How does an antibody grip a surface that is part oil and part acid? This site, on the molybdopterin synthase sulfur carrier subunit from Gammaproteobacteria, sets exposed phenylalanines beside glutamates and aspartates. Covering an aromatic ring is usually favorable, while taking water away from a carboxylate has a price. The structures and binding effects we will look at are all predicted by computation, not measured.

Here is the target: MVEVLFFARIREQLGVDRLSLALPSAPINLQQFKQYLIENNDPSWAEVLLADNVVKAVNQEVVDDNHCLSEGDEIAFFPPVTGG

And here is our starting antibody Fv: VH: EVQLLESGGGLVQPGGSLRLSCAASGFTIGDYYLSWVRQAPGKGLEWVSSIENLTDDIYYADSVKGRFTISRDNSKNTLYLQMNSLRAEDTAVYYCARLAGPFGDDDGDNNVWGQGTTVTVSS VL: QAVLTQPASLSASPGASASLTCTLRSGISVGKRSIYWYQQKPGSPPQYLLRYKSDSKKQQGSGVPSRFSGSKDASANAGILLISGLQSEDEADYYCMINHLFDQVFGGGTKLTVL

Numbering runs sequentially along each chain. Antibody residues are marked heavy or light, and unmarked ones belong to the target.

## Trial 1: heavy Y59L

We begin in CDR-H2, where heavy Tyr59 rests against the target's Phe7. With leucine there, predicted binding is about the same. The leucine leaves Phe7 and only grazes Arg11, so that ring contact seems dispensable. In a tie, we keep the running best.

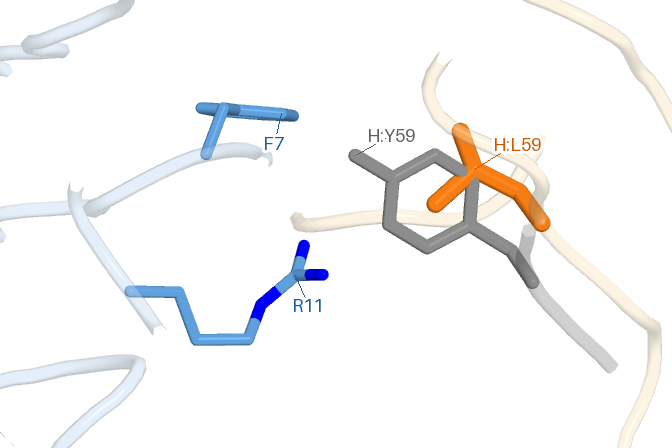
Heavy Y59L near Phe7 and Arg11, with the old side chain gray, the new one orange and target residues blue. Dashes in these pictures mark polar contacts in a single prediction; some don't hold up in repeat predictions, and the text doesn't count them.

## Trial 2: heavy D57Y

Nearby, heavy Asp57 forms a salt bridge with Arg11 and hydrogen-bonds to the Ala8 backbone. Tyrosine is expected neither to help nor to hurt. It lies against Ala8, Arg9 and Glu12, perhaps repaying in packing what it loses in polar bonds.

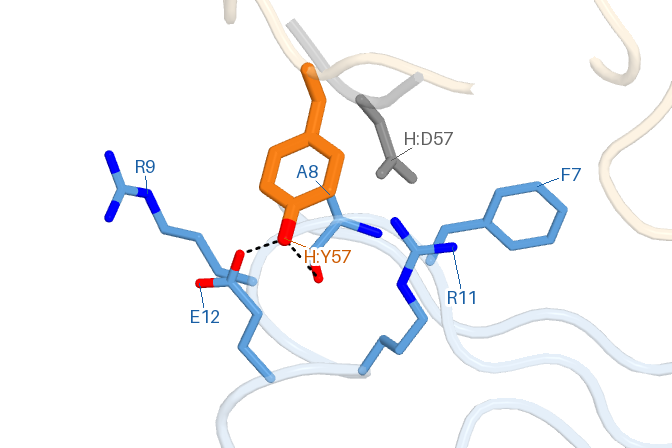
Heavy D57Y with Ala8, Arg9, Arg11 and Glu12.

## Trial 3: heavy N53W + light K53N

Heavy Asn53 has no steady partner, while light Lys53, in CDR-L2, pairs with Glu61 and bonds to the Asn59 backbone. The double mutant is predicted to bind far worse. It yields no reliable model of the complex, so contacts cannot tell us which mutation is responsible.

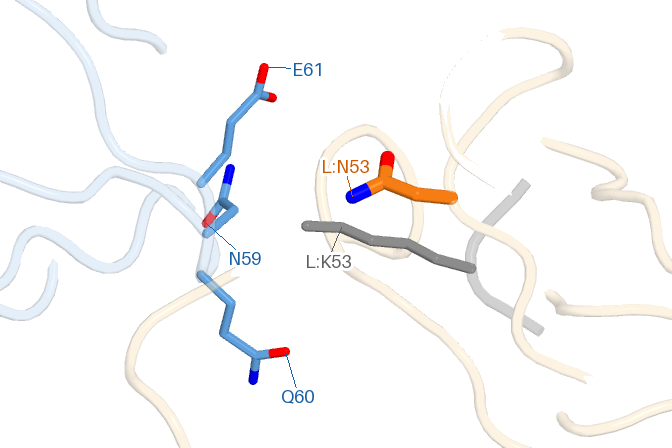
Light K53N with Asn59, Gln60 and Glu61.

## Trial 4: heavy G104V + light R33K

Heavy Gly104, in CDR-H3, makes no lasting contact, and light Arg33, in CDR-L1, pairs with Glu74. The result is a large predicted gain and a new running best.

The lysine keeps the salt bridge, and the valine brushes Gln60, Val62 and Phe78. Gln60 trades its bond to light Asn99 for a backbone-to-backbone bond with heavy Asp105, and light Lys32 reaches Ser70. Valine may steady a flexible loop, though we cannot separate the two mutations here.

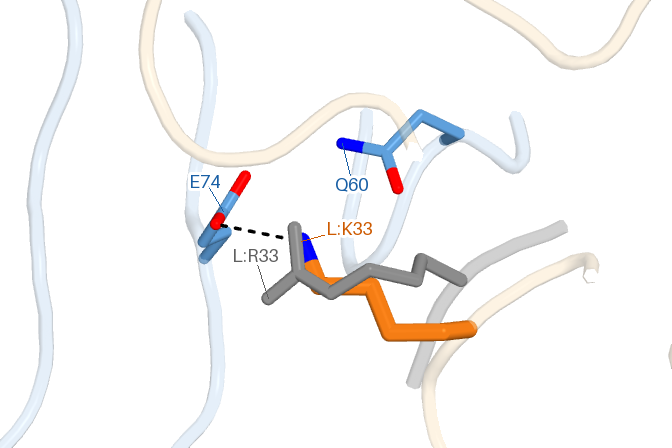
Light R33K with Gln60 and Glu74.

## Trial 5: heavy F103P + light F102W

Heavy Phe103 touches Phe7, Phe78 and Val81, while light Phe102, in CDR-L3, lies against Leu5, Phe7 and Asp17. This pair outperforms the running best in silico, and we carry both forward. Proline still meets both target rings, and tryptophan keeps its predecessor's partners. The contacts offer no clear explanation, although proline could stiffen CDR-H3.

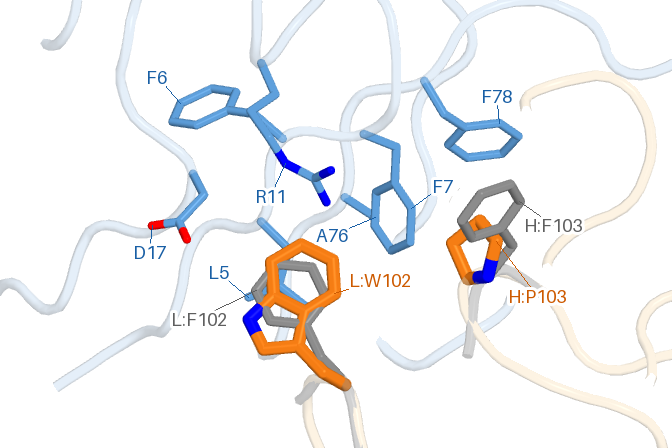
Heavy F103P and light F102W with Leu5, Phe7, Asp17 and Phe78.

## Trial 6: heavy D57G + light K57N

Both original residues form salt bridges, heavy Asp57 with Arg11 and light Lys57 with Glu61. Predicted affinity hardly moves. The asparagine hydrogen-bonds to Glu61, and heavy Glu52 and heavy Tyr59 take up Arg11, so neighbors may be compensating.

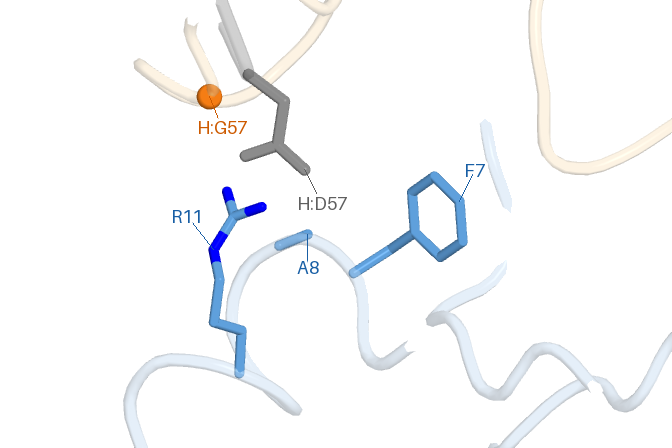
Heavy D57G with Phe7, Ala8 and Arg11.

## Trial 7: heavy P103H + light K53N

Heavy Pro103 sits on Phe7 and Phe78, and light Lys53 holds Asn59 and Glu61. These mutations are expected to reduce affinity sharply. Histidine still meets both rings, but asparagine scarcely reaches Asn59 and loses Glu61. The missing salt bridge is a likely cause, though a polar ring among phenylalanines may also cost something.

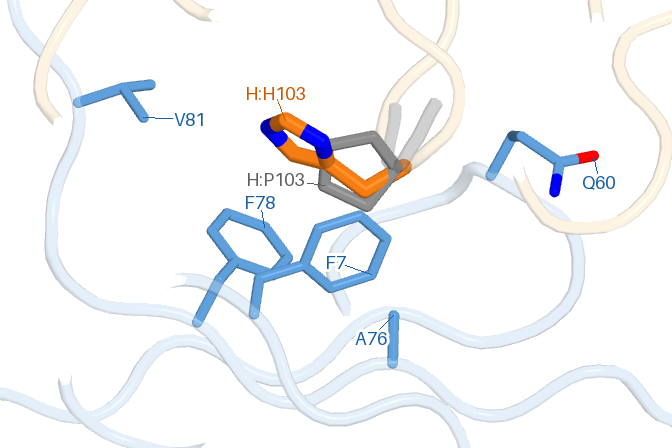
Heavy P103H with Phe7 and Phe78.

## Trial 8: heavy V104G + light K53Y

In the running best, heavy Val104 nestles against Val62 and Phe78, while light Lys53 pairs with Glu61. We get a large predicted loss. Glycine only skims the surface, and tyrosine bonds to Asn59 but offers Glu61 no charge. Lost packing and lost charge pairing could both contribute.

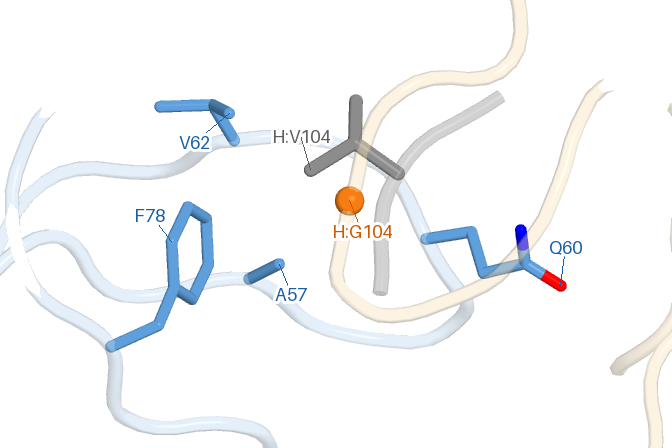
Heavy V104G with Ala57, Gln60, Val62 and Phe78.

## Trial 9: heavy L54N + heavy P102A

Heavy Leu54 leans on Val81, and heavy Pro102 just reaches Phe7. The variant ties in silico. Asparagine keeps Val81 and adds a bond to the Thr82 backbone, while alanine settles against Phe7. A new hydrogen bond may earn little when it merely replaces one to water.

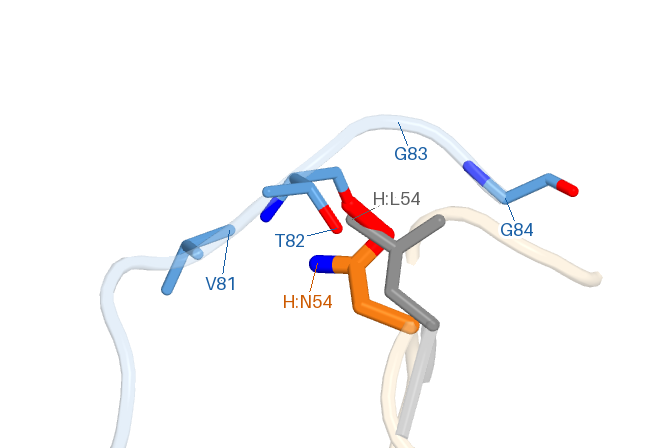
Heavy L54N with Val81 and Thr82.

## Trial 10: light K32A

Light Lys32, in CDR-L1, lies along Asn59 and Gly72, bonds to Ser70 and the Glu71 backbone, and pairs with Asp73. Alanine is expected to hurt. Only the Asn59 contact survives, and with just one mutation we can infer that lysine's reach and charged tip suit this acidic loop.

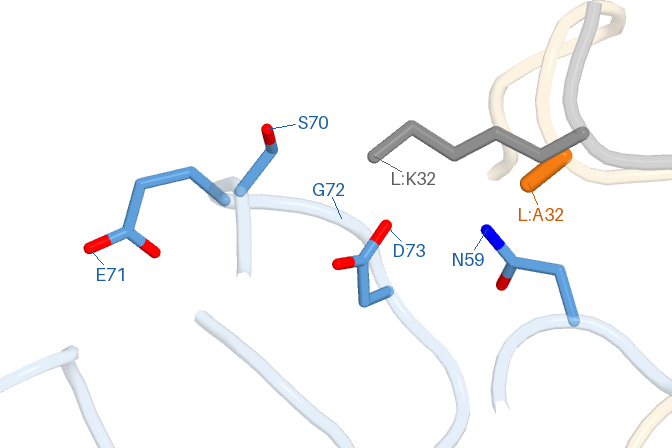
Light K32A with Asn59 and the loop from Ser70 to Asp73.

## Trial 11: heavy V104I + light K32G

Now that same lysine changes together with heavy Val104, the partner of Val62 and Phe78. The pair underperforms in silico. Isoleucine keeps Phe78, while glycine leaves only a faint touch on Asn59. Given trial 10, letting go of the acidic loop could explain the whole loss.

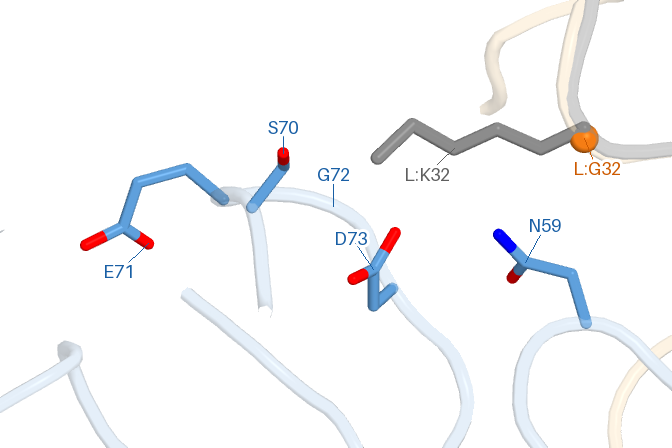
Light K32G with Asn59, Ser70, Glu71 and Asp73.

## Trial 12: light W102F

Light Trp102, which covers Leu5, Phe7 and Asp17, returns to phenylalanine. This design is predicted to bind better and becomes the running best. The partners are unchanged, so perhaps the smaller ring simply fits more easily. Notice that only heavy F103P now separates us from trial 4, which credits proline with the gain in trial 5.

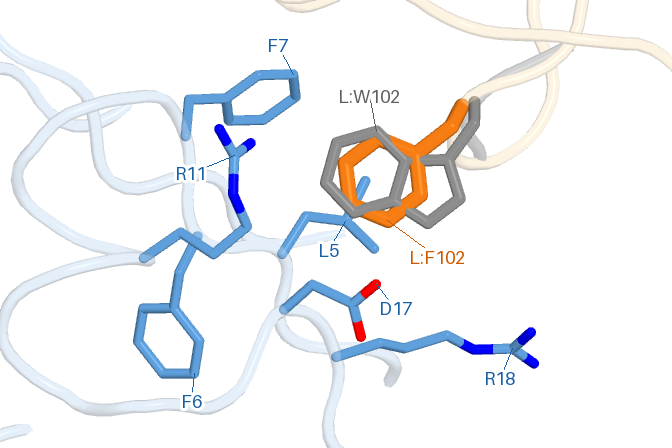
Light W102F with Leu5, Phe7 and Asp17.

## Trial 13: heavy P103F + light K53Y

Heavy Pro103, on Phe7 and Phe78, reverts to phenylalanine, and tyrosine replaces light Lys53 beside Asn59 and Glu61. The predicted loss is large. Phenylalanine meets both rings, but heavy Val104 slips off Val62 and Phe78, and tyrosine again abandons Glu61. Both a shifted loop and a broken salt bridge probably matter.

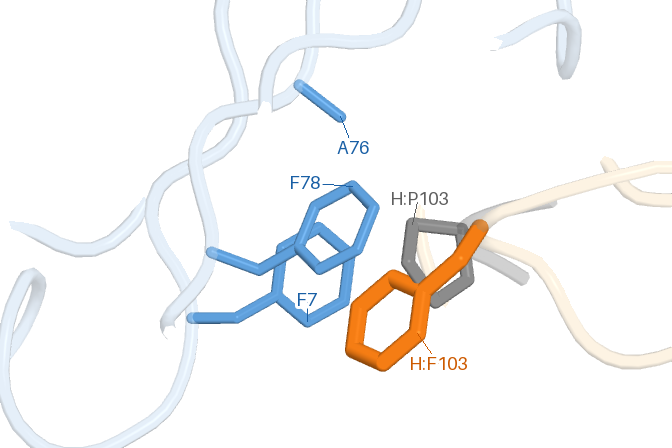
Heavy P103F with Phe7, Ala76 and Phe78.

## Trial 14: light K53I + light F102Q

Light Lys53 engages Asn59 and Glu61, and light Phe102 spans Leu5, Phe7 and Asp17. Replacing both is expected to hurt badly. Isoleucine finds no stable contact, and glutamine retains only Phe7. Each looks mismatched, with a hydrocarbon offered to an acid and an amide to an oily patch.

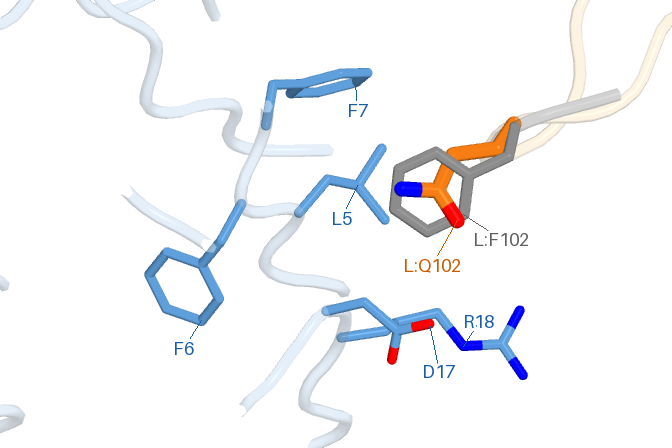
Light F102Q with Leu5, Phe7 and Asp17.

## Trial 15: heavy V104A + heavy D105P

Heavy Val104 contacts Val62 and Phe78, while heavy Asp105 bonds backbone to backbone with Gln60, close to the like charge of Glu61. Predicted binding stays level. The positions appear to swap jobs: alanine's backbone bonds to Gln60, and proline covers Gln60 and Val62.

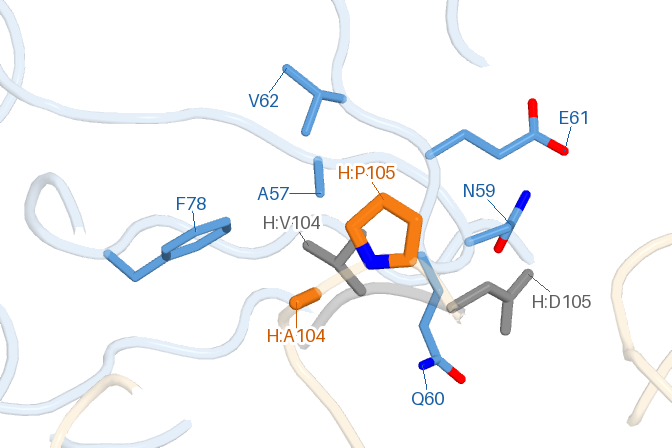
Heavy V104A and heavy D105P with Gln60, Val62 and Phe78.

## Trial 16: heavy D105S

What if only heavy Asp105 changes, on Gln60 and near Glu61? Serine is expected to leave affinity much as it is. It keeps the backbone bond, adds another bond to Gln60 and removes the negative charge. Apparently the repulsion is mild and the side chain matters little.

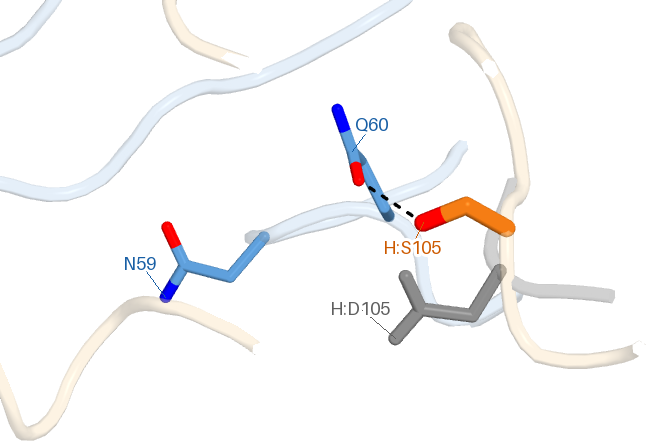
Heavy D105S with Asn59 and Gln60.

## Trial 17: heavy P103I + heavy V104G

Together, heavy Pro103 and heavy Val104 cover Phe7, Val62 and Phe78. This variant is predicted to bind far worse. Isoleucine holds only Phe78, glycine hardly reaches Gln60, and heavy Asp105 stops resting on Gln60. The loop has plausibly lost both stiffness and hydrophobic fit.

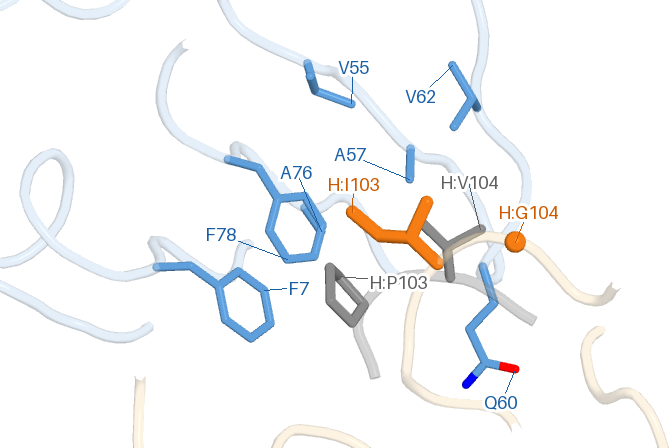
Heavy P103I and heavy V104G with Phe7, Gln60, Val62 and Phe78.

## Trial 18: heavy V104I

Heavy Val104, against Val62 and Phe78, grows by one carbon. There is no appreciable predicted change. Isoleucine keeps Phe78 and exchanges Val62 for Gln60, so either branched side chain seems to serve. That supports blaming light K32G in trial 11.

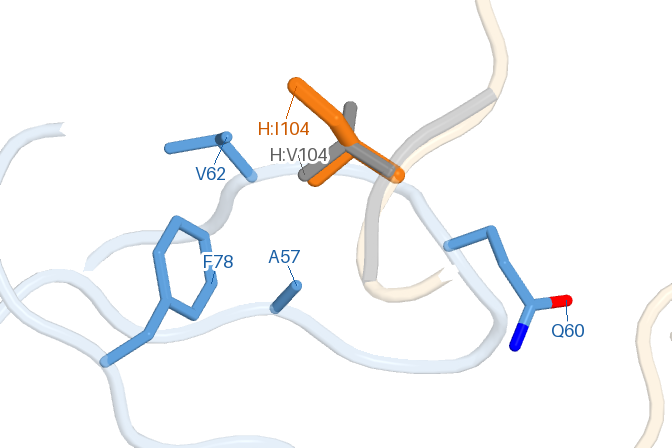
Heavy V104I with Gln60, Val62 and Phe78.

## What this target wants

The overall best comes from trial 12. It carries heavy F103P + heavy G104V + light R33K and is predicted to bind far better than the start.

Here is its sequence: VH: EVQLLESGGGLVQPGGSLRLSCAASGFTIGDYYLSWVRQAPGKGLEWVSSIENLTDDIYYADSVKGRFTISRDNSKNTLYLQMNSLRAEDTAVYYCARLAGPPVDDDGDNNVWGQGTTVTVSS VL: QAVLTQPASLSASPGASASLTCTLRSGISVGKKSIYWYQQKPGSPPQYLLRYKSDSKKQQGSGVPSRFSGSKDASANAGILLISGLQSEDEADYYCMINHLFDQVFGGGTKLTVL

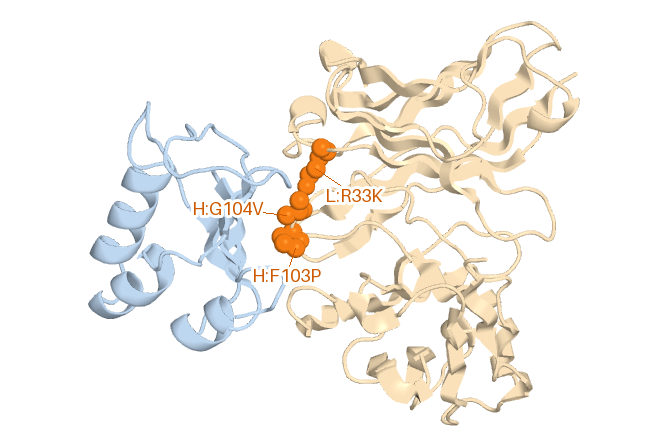
The final complex, with the target pale blue, the antibody pale orange and side chains that differ from the start as orange spheres.

For the oily part of the site, the predictions favor compact nonpolar side chains: proline at heavy 103 on Phe7 and Phe78, and valine or isoleucine at heavy 104. At light 102, over Leu5 and Phe7, they prefer phenylalanine to tryptophan.

For the acidic part, they favor lysine at light 32, facing Asp73, and at light 53, facing Glu61. Light Lys53 never changes alone, but every variant lacking it shows a large predicted loss. At light 33, both lysine and arginine pair with Glu74, and no trial isolates a preference. The tested changes at heavy 54, 57, 59, 102 and 105 and light 57 appear tolerated.

So the predictions advise against stripping the charge from light 32 or 53, and against glycine at heavy 104. They favor a firm, close-fitting CDR-H3 on the rings, with long positive side chains reaching the acids beside them.